The target is a DUF370 domain-containing protein from Bacillales.

Target sequence: MYVDVGFSNYVEANKIVTISRPDSSPIRRMAQKAKEEGRYIDLTQGKKTRSVIVSSDQKGTIIIGSAVQTSTIISRLDRARAKYDSASIGEIKTLELIGEGSSEQ

Starting nanobody, numbered sequentially along the chain: QVQLQESGGGLVQAGGSLRLSCAVSGSTSNIFRVDWYRQAPGKQRELVASLYNGLLMVYADSVKGRFTITRDNAKNTVYLQMNSLKPEDTAVYYCHALELPSPGSGNHEYYWGQGTQVTVSS

This is the structural model for those sequences.
Amino acid sequence: MYVDVGFSNYVEANKIVTISRPDSSPIRRMAQKAKEEGRYIDLTQGKKTRSVIVSSDQKGTIIIGSAVQTSTIISRLDRARAKYDSASIGEIKTLELIGEGSSEQ
Amino acid sequence: QVQLQESGGGLVQAGGSLRLSCAVSGSTSNIFRVDWYRQAPGKQRELVASLYNGLLMVYADSVKGRFTITRDNAKNTVYLQMNSLKPEDTAVYYCHALELPSPGSGNHEYYWGQGTQVTVSS
Repeated sequence: MYVDVGFSNYVEANKIVTISRPDSSPIRRMAQKAKEEGRYIDLTQGKKTRSVIVSSDQKGTIIIGSAVQTSTIISRLDRARAKYDSASIGEIKTLELIGEGSSEQ
Repeated sequence: QVQLQESGGGLVQAGGSLRLSCAVSGSTSNIFRVDWYRQAPGKQRELVASLYNGLLMVYADSVKGRFTITRDNAKNTVYLQMNSLKPEDTAVYYCHALELPSPGSGNHEYYWGQGTQVTVSS
């Protein structure tokens, strides 16, 4: 299941490690190192970064800069999880993309 | 060391659908990202969609809501599902793969497929 992190760009919800504000020193250092390593994905389309998302699997970690506020991403993630849990209980459906389309919040 | 083979192109009427496939073979363990690009006659090659393994899907504005990039891990195949096709989607579609460099190297390796023609008639 996937979560819209701005402008109809989608992150696998089960691979999100953290969702953070961009303004702490550890997050800024992590983002800078990721940029130097080619692992930072800027999805803001030039707008102000409002969240930093860490996503990871066995092949590695990416750091995503999003113009969507952390609370909005968390709300989208909760909605995606609720649909997944409902499908696991008694409905078998193809997983759907969850989001509010191609806009910043 | 990595080979990409596209398939699934063809002729389709406007409003129709196609699914492109990109079979990825060879030494695939370091593949970081698989992309679809397209090139219309007389135009620059443009990015259509990117799949960062199982982590992130990114789309060009012109295809958002109509195209979906997916992966079948068992088959090492990346798909581009193209719905609500328009004549302006007519192009050669290319699969592209990016490796992460080895530790200590600063260089990414890139691989291109040969392309598959998509033609959307009005």

The structures and binding effects described here may be plausible, but all are computed and none is measured.

## Candidate 1: Leu55 and Leu56

The first candidate changes the nanobody's leucine 55 to phenylalanine and leucine 56 to alanine, both in the CDR2 loop. Leu55 lies against the target's Lys15, Ser55, Ser56, Asp57 and Ile62, and shares a backbone hydrogen bond with its Glu12. Leu56 rests on a hydrophobic patch of the target: Ile41, Leu43, Ile62 and Ile64.

Predicted binding is greatly reduced, and no reliable complex emerges. The ring may crowd its site, while alanine probably leaves the patch uncovered.

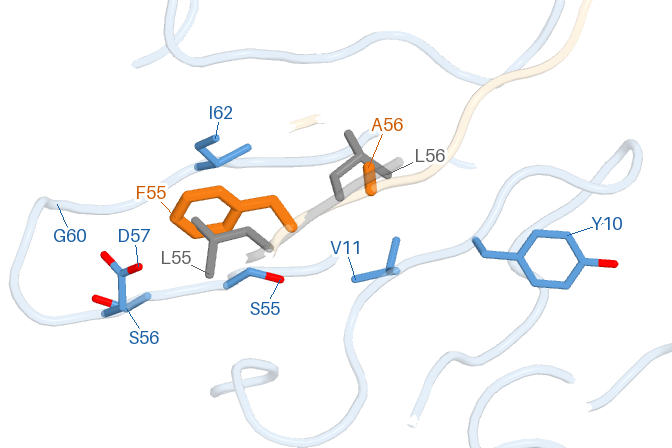
Leucine 55 to phenylalanine and leucine 56 to alanine near the target's Ser55, Asp57 and Ile62, with old side chains gray, new ones orange and target residues blue. Throughout, dashed lines are the polar contacts of just the one model drawn; the discussion ignores those that don't recur across predictions.

## Candidate 2: Tyr52 and Val58

The starting nanobody remains the parent sequence. In CDR2, tyrosine 52 goes to phenylalanine and valine 58 to isoleucine. Tyr52 touches the target's Ile41, and Val58 its Asn9 and Leu43.

This is expected to be a much weaker binder, with no dependable placement on the target. Removing a hydroxyl and adding a carbon are modest changes, and the contacts do not explain so large an effect.

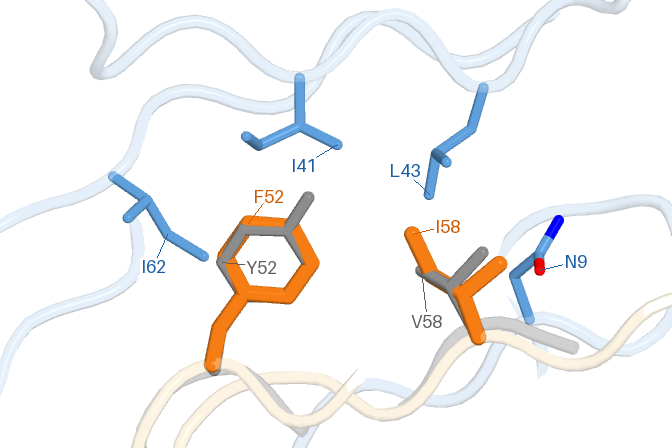
Tyrosine 52 to phenylalanine and valine 58 to isoleucine, with the target's Asn9, Ile41 and Leu43.

## Candidate 3: Tyr52 and Leu100

Next come tyrosine 52 to tryptophan and, in CDR3, leucine 100 to isoleucine. The old residues lean on the target's Ile41 and Arg39, respectively.

The result is a large predicted loss, and the binding arrangement becomes uncertain. A wider ring or a branch closer to the backbone could spoil the fit.

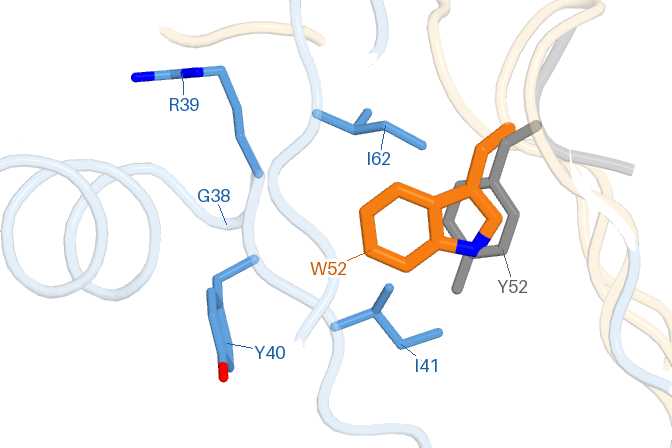
Tyrosine 52 to tryptophan beside the target's Arg39, Ile41 and Ile62.

## Candidate 4: Phe32 and Met57

This candidate changes phenylalanine 32 to glutamine in CDR1 and methionine 57 to phenylalanine in CDR2. Phe32 contacts the target's Ile62. Met57 lies against its Tyr2 and Tyr10, pairing with the Tyr10 backbone.

The modelled interaction gets far weaker and has no clear geometry. Glutamine is probably a poor partner for isoleucine, and a rigid ring may not fit where flexible methionine does.

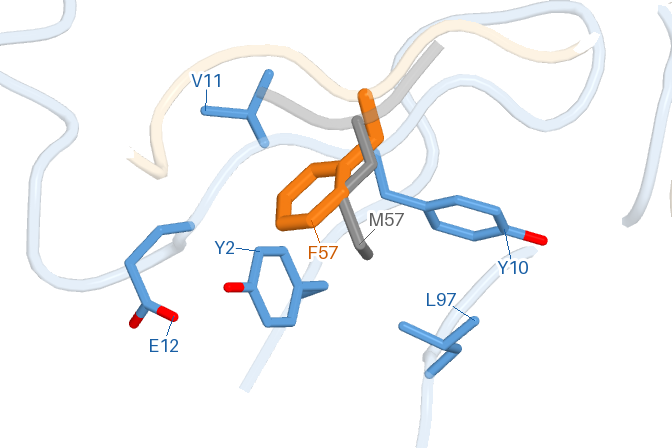
Methionine 57 to phenylalanine, overlaid on the parent's pose near the target's Tyr2 and Tyr10.

## Candidate 5: Leu56 and Tyr59

The replacements are leucine 56 to isoleucine and tyrosine 59 to phenylalanine. Leu56 covers the hydrophobic patch, while Tyr59 touches the target's Tyr10 and hydrogen-bonds through its backbone to the target's Asn9.

The pair is expected to hurt badly, leaving no trustworthy complex. Since both positions stay largely hydrophobic, leucine's exact shape or tyrosine's hydroxyl may matter.

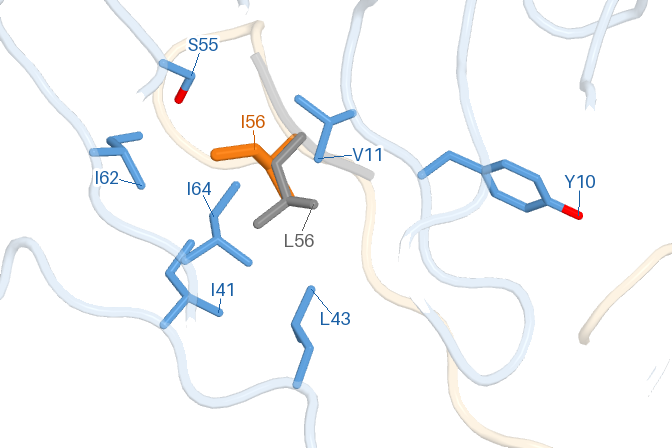
Leucine 56 to isoleucine among the target's Ile41, Leu43, Ile62 and Ile64.

## Candidate 6: Ser105

A single replacement changes serine 105 to tyrosine, at a CDR3 position with no lasting target contact.

Predicted binding is improved, and this becomes the parent sequence. Tyr105 makes no consistent contact either, but the nanobody's Phe32 now reaches the target's Arg39. The benefit may be indirect, perhaps through how the loops settle.

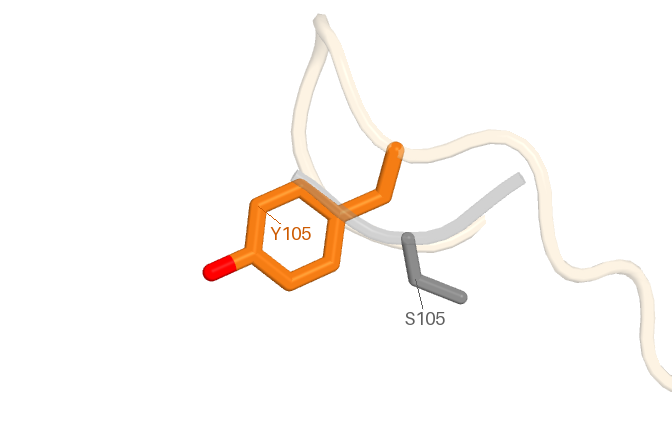
Serine 105 to tyrosine, with the parent overlaid on the candidate's pose and no target residue near enough to draw.

## Candidate 7: Tyr52 and Gly54

Here tyrosine 52 goes to leucine and glycine 54 to serine. Tyr52 sits on the target's Ile41, and Gly54 only grazes its Glu12, Lys15 and Asp57.

A steep predicted loss follows, without a reliable docking position. Phenylalanine, tryptophan and leucine at 52 have now all appeared in much weaker predicted binders. That suggests a preference for tyrosine, although each came with another change.

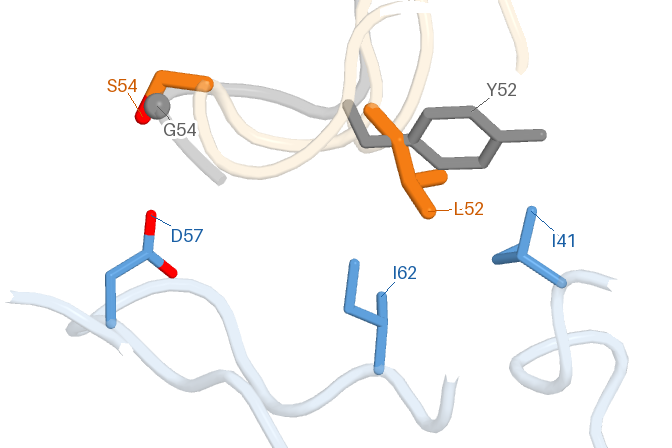
Tyrosine 52 to leucine and glycine 54 to serine, overlaid on the parent's pose near the target's Ile41, Asp57 and Ile62.

## Candidate 8: Ile31 and Leu56

This candidate combines isoleucine 31 to glycine with leucine 56 to valine. Ile31, in CDR1, brushes the target's Lys59, and Leu56 occupies the hydrophobic patch.

Predicted binding is sharply reduced, and the complex is poorly defined. Valine may be too short to span the patch, or glycine may loosen CDR1.

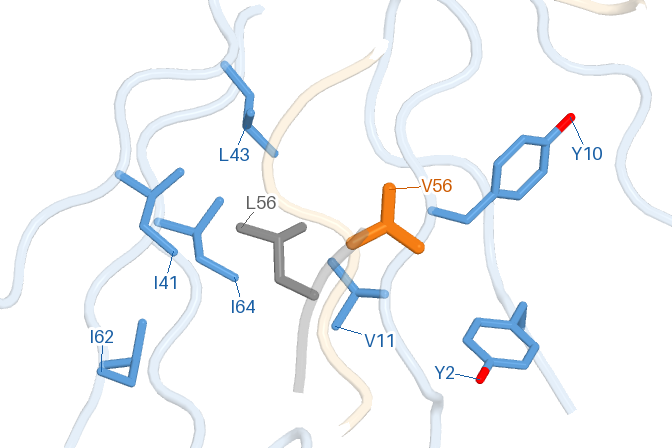
Leucine 56 to valine facing the target's Ile41, Leu43, Ile62 and Ile64.

## Candidate 9: Asn53 and Pro101

The replacements are asparagine 53 to leucine in CDR2 and proline 101 to isoleucine in CDR3. Asn53 makes glancing contact with the target's Asp57 and Lys59, as Pro101 does with its Arg39.

The modelled interaction gets much weaker, with no convincing arrangement of the chains. Such light contacts explain little, though proline restricts the backbone and may help shape CDR3.

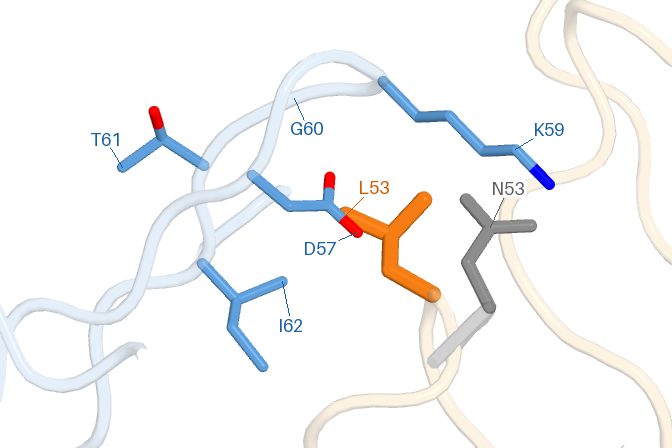
Asparagine 53 to leucine near the target's Asp57, Lys59 and Gly60.

## Candidate 10: Asn53 and Leu55

Asparagine 53 to leucine returns, now with leucine 55 to isoleucine. Asn53 skims the target's Asp57 and Lys59, while Leu55 sits between its Lys15, Ser55, Ser56, Asp57 and Ile62.

This is expected to be a stronger binder, and both replacements enter the parent sequence. Leu53 settles against the target's Gly60. Ile55 keeps leucine's contacts, including the backbone bond to Glu12, and the nanobody's Gly54 gains a backbone hydrogen bond to the target's Asp57.

The loop seems to seat more snugly, though neither replacement can claim sole credit. Because Leu53 is tolerated here, removing Pro101 looks the likelier problem in candidate 9.

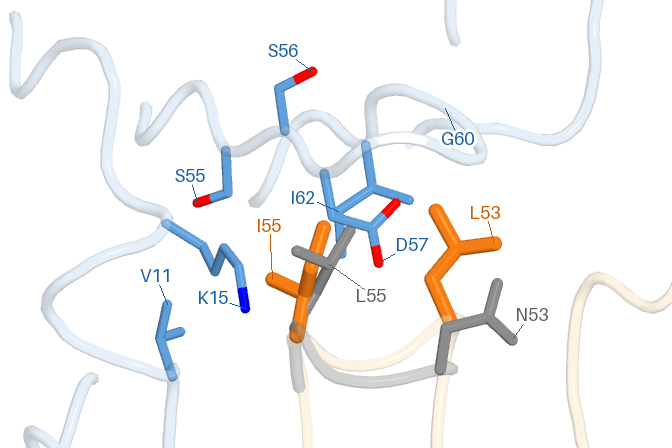
Asparagine 53 to leucine and leucine 55 to isoleucine, with the target's Lys15, Asp57, Gly60 and Ile62.

## Candidate 11: Met57 and Val58

Now methionine 57 goes to leucine and valine 58 to serine. In this parent, Met57 touches the target's Tyr2 and pairs with its Tyr10 backbone. Val58 lies against the target's Asn9 and Leu43.

The outcome is a large predicted gain, and both replacements are carried forward. Leu57 preserves methionine's contacts, while Ser58 hydrogen-bonds to Asn9. The nanobody's Tyr59 trades its bond to Asn9 for backbone pairing with the target's Ser8, and framework residue Lys64 gives up a bond to the target's Phe7 backbone. The nanobody's Phe32 also reaches the target's Ile41, and its Gly54 adds a backbone bond to the target's Lys15.

A small hydroxyl group plausibly suits Asn9 better than valine does, letting CDR2 pair further along the target's strand. Leu57 may contribute too.

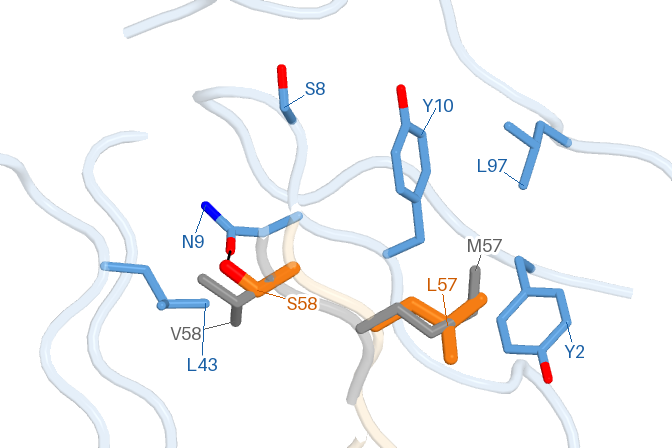
Methionine 57 to leucine and valine 58 to serine beside the target's Tyr2, Ser8, Asn9 and Tyr10.

## Candidate 12: Ile55 and Ser58

This candidate changes isoleucine 55 to lysine and serine 58 to alanine. Ile55 fills the site beside the target's Lys15 and Ile62, and Ser58 bonds to its Asn9.

Predicted binding is heavily reduced, with no credible complex. Lysine would bring a positive charge near Lys15, and alanine lacks a hydroxyl for Asn9, so either could be responsible.

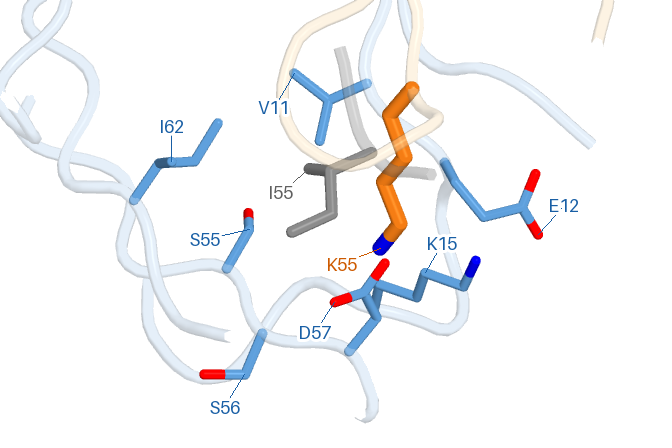
Isoleucine 55 to lysine, overlaid on the parent's pose near the target's Glu12, Lys15, Asp57 and Ile62.

## Candidate 13: Leu100

The only replacement is leucine 100 to lysine. In the current parent, Leu100 rests against the target's Arg39 and hydrogen-bonds to it through the backbone.

This is expected to hurt. Lys100 lets go of Arg39 and merely brushes the target's Lys59. The nanobody's Phe32 also loses Arg39, and its Pro103 leaves the target's Glu37. Repulsion between lysine and arginine is a likely cause, along with the loss of leucine's nonpolar surface.

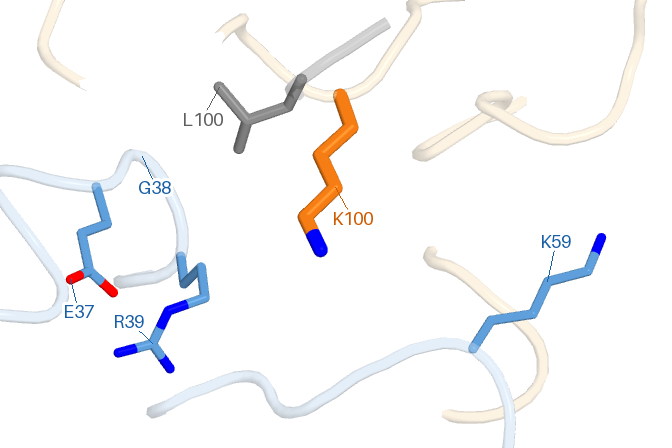
Leucine 100 to lysine with the target's Glu37, Arg39 and Lys59.

## Candidate 14: Ser58 and Tyr59

Here serine 58 goes to aspartate and tyrosine 59 to proline. Ser58 bonds to the target's Asn9, while Tyr59 pairs with its Ser8 backbone and touches its Tyr10.

The predicted loss is large, and the nanobody's placement is unreliable. Proline has no backbone NH and fits strands poorly, so it may disrupt the pairing. Aspartate's charge could add to the cost.

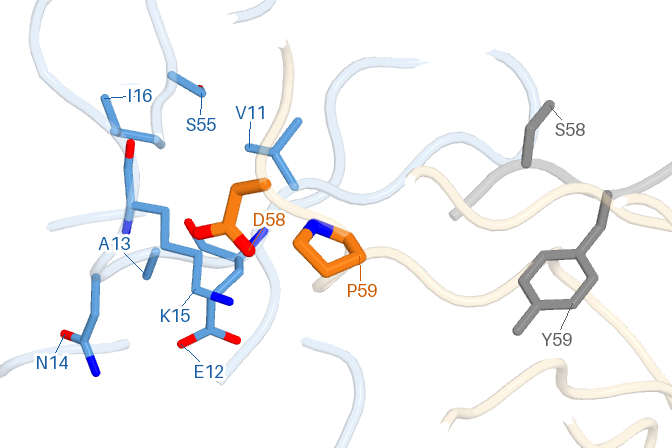
Serine 58 to aspartate and tyrosine 59 to proline, overlaid on the parent's pose with the target's Val11 to Ile16 drawn.

## Candidate 15: Leu53 and Tyr59

The replacements are leucine 53 to tryptophan and tyrosine 59 to serine. Leu53 contacts the target's Gly60, and Tyr59 lies along its Ser8 and Tyr10.

This is expected to be a far weaker binder, again lacking a well-defined complex. Tryptophan may be too bulky, and serine has no ring to lay against Tyr10.

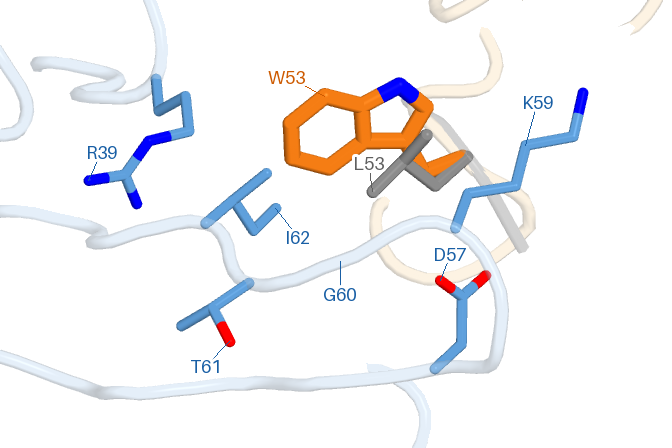
Leucine 53 to tryptophan near the target's Asp57, Lys59 and Gly60.

## Candidate 16: Pro103 and Gly106

In CDR3, proline 103 goes to serine and glycine 106 to proline. Pro103 touches the target's Glu37, whereas Gly106 has no regular partner.

Predicted binding is essentially unchanged, so the parent sequence stays. Neither new residue holds on to the target, but the nanobody's Pro101 gains a backbone bond to the target's Arg39, and its Tyr105 meets the target's Gly38. The loop appears to exchange contacts of similar value.

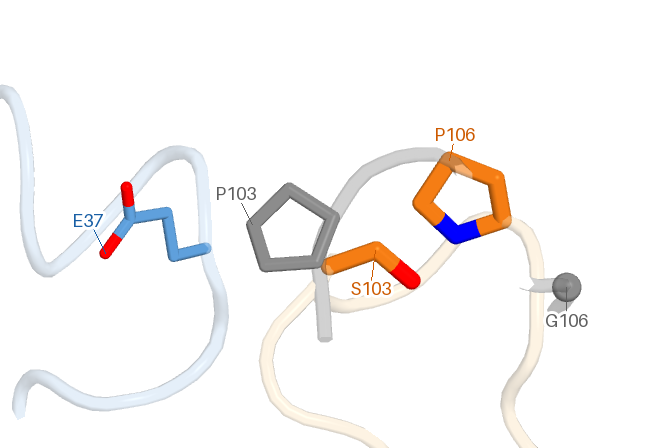
Proline 103 to serine and glycine 106 to proline, with the target's Glu37.

## Candidate 17: Thr28 and Ile55

This candidate changes threonine 28 to tyrosine and isoleucine 55 to glutamine. Thr28, in CDR1, grazes the target's Lys59, while Ile55 nestles among its Lys15, Ser55, Ser56, Asp57 and Ile62.

The modelled interaction gets much weaker. Tyr28 finds no stable contact. Gln55 keeps the backbone bond to Glu12 and adds hydrogen bonds to the target's Ser55, Asp57 and Gly60 backbone, but stops packing against Lys15. The nanobody also loses its links from Gly54 to Asp57, Leu100's backbone to Arg39, and Pro103 to Glu37.

New hydrogen bonds may not repay the cost of stripping water from a polar side chain, though Tyr28 could share the blame.

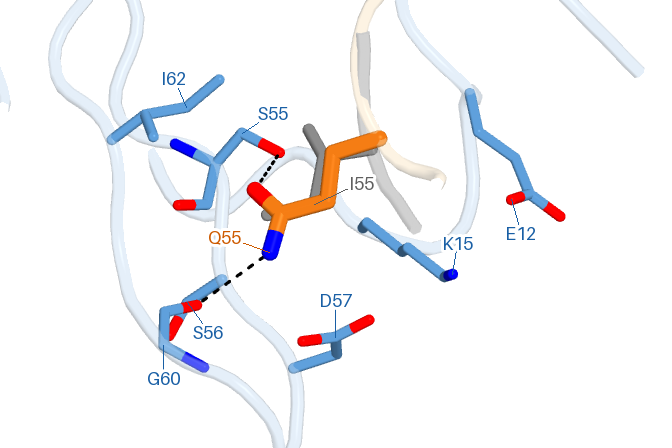
Isoleucine 55 to glutamine among the target's Lys15, Ser55, Asp57 and Gly60.

## Candidate 18: Gly54 and Gly104

Next are glycine 54 to aspartate and glycine 104 to serine. Gly54's backbone bonds to the target's Lys15 and Asp57, and Gly104 makes no persistent contact.

Predicted binding stays about level, and the parent sequence is kept. Asp54 retains those bonds and forms a salt bridge with the target's Lys59, but sits near the like-charged Asp57. Ser104 remains unengaged. The nanobody's Phe32 contact and Leu100 backbone bond with Arg39 disappear, as does Pro103's contact with Glu37. Gains and losses seem to cancel.

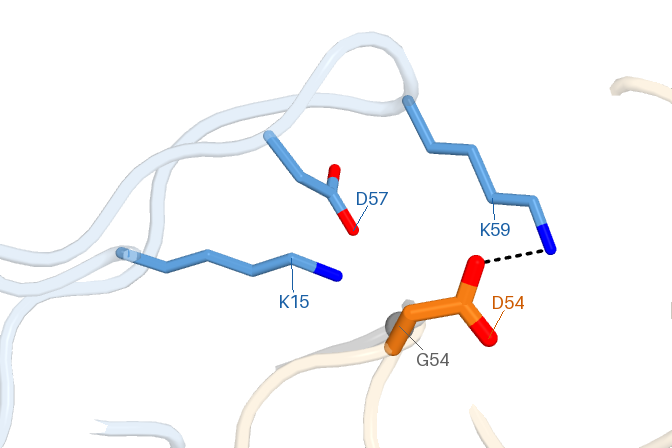
Glycine 54 to aspartate with the target's Lys15, Asp57 and Lys59.

## Candidate 19: Leu56 and Leu100

Here leucine 56 goes to alanine and leucine 100 to phenylalanine. Leu56 covers the hydrophobic patch, and Leu100 holds the target's Arg39.

The pair is expected to hurt severely, and no dependable complex forms. As in candidate 1, alanine probably leaves the patch underfilled, although the ring at 100 may also fit poorly.

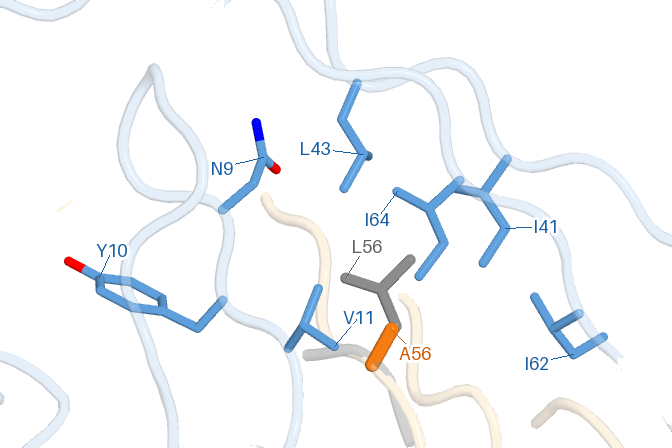
Leucine 56 to alanine opposite the target's Ile41, Leu43, Ile62 and Ile64.

## The resulting design

The best design overall is candidate 11: QVQLQESGGGLVQAGGSLRLSCAVSGSTSNIFRVDWYRQAPGKQRELVASLYLGILLSYADSVKGRFTITRDNAKNTVYLQMNSLKPEDTAVYYCHALELPSPGYGNHEYYWGQGTQVTVSS

It carries serine 105 to tyrosine, asparagine 53 to leucine, leucine 55 to isoleucine, methionine 57 to leucine and valine 58 to serine. It is expected to be a much stronger binder than the starting nanobody, and its interface is modelled with confidence.

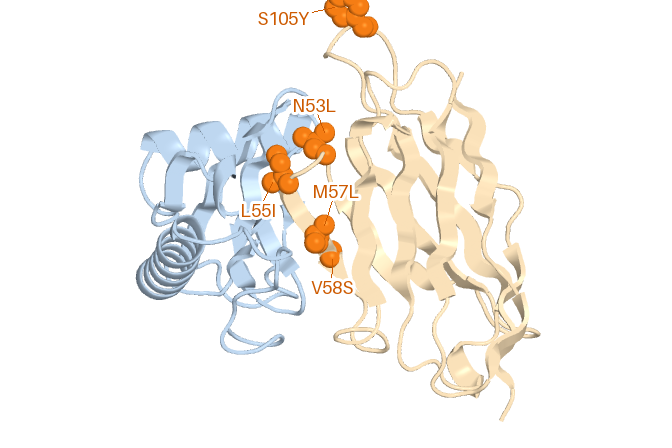
The whole final complex, with the target pale blue, the nanobody pale orange and side chains that differ from the start as orange spheres.

## What this target wants

The predictions favor a CDR2 that lies along the target like an extra strand, with nanobody positions 55, 57 and 59 pairing with the backbones of the target's Glu12, Tyr10 and Ser8. Its preferred side chains are mostly aliphatic: isoleucine at 55, leucine at 56 on the patch of Ile41, Leu43, Ile62 and Ile64, and leucines at 53 and 57 against Gly60 and Tyr2. Position 58 is favored as a small, neutral hydrogen-bonding partner for Asn9.

Around this core, the predictions favor keeping the nanobody's Tyr52, Tyr59 and Phe32, which rest on the target's Ile41, Tyr10 and Ile62, and its Leu100 against the target's Arg39. Tyrosine at 105 is expected to help, apparently indirectly, while its CDR3 neighbors tolerate some change.

The clearest thing to avoid is a positive charge at 100. The predictions also argue against a polar or charged residue at 55, a smaller or differently branched one at 56, proline at 59, and new bulky rings in CDR2. Those warnings rest on paired replacements, so they are less certain for any single position.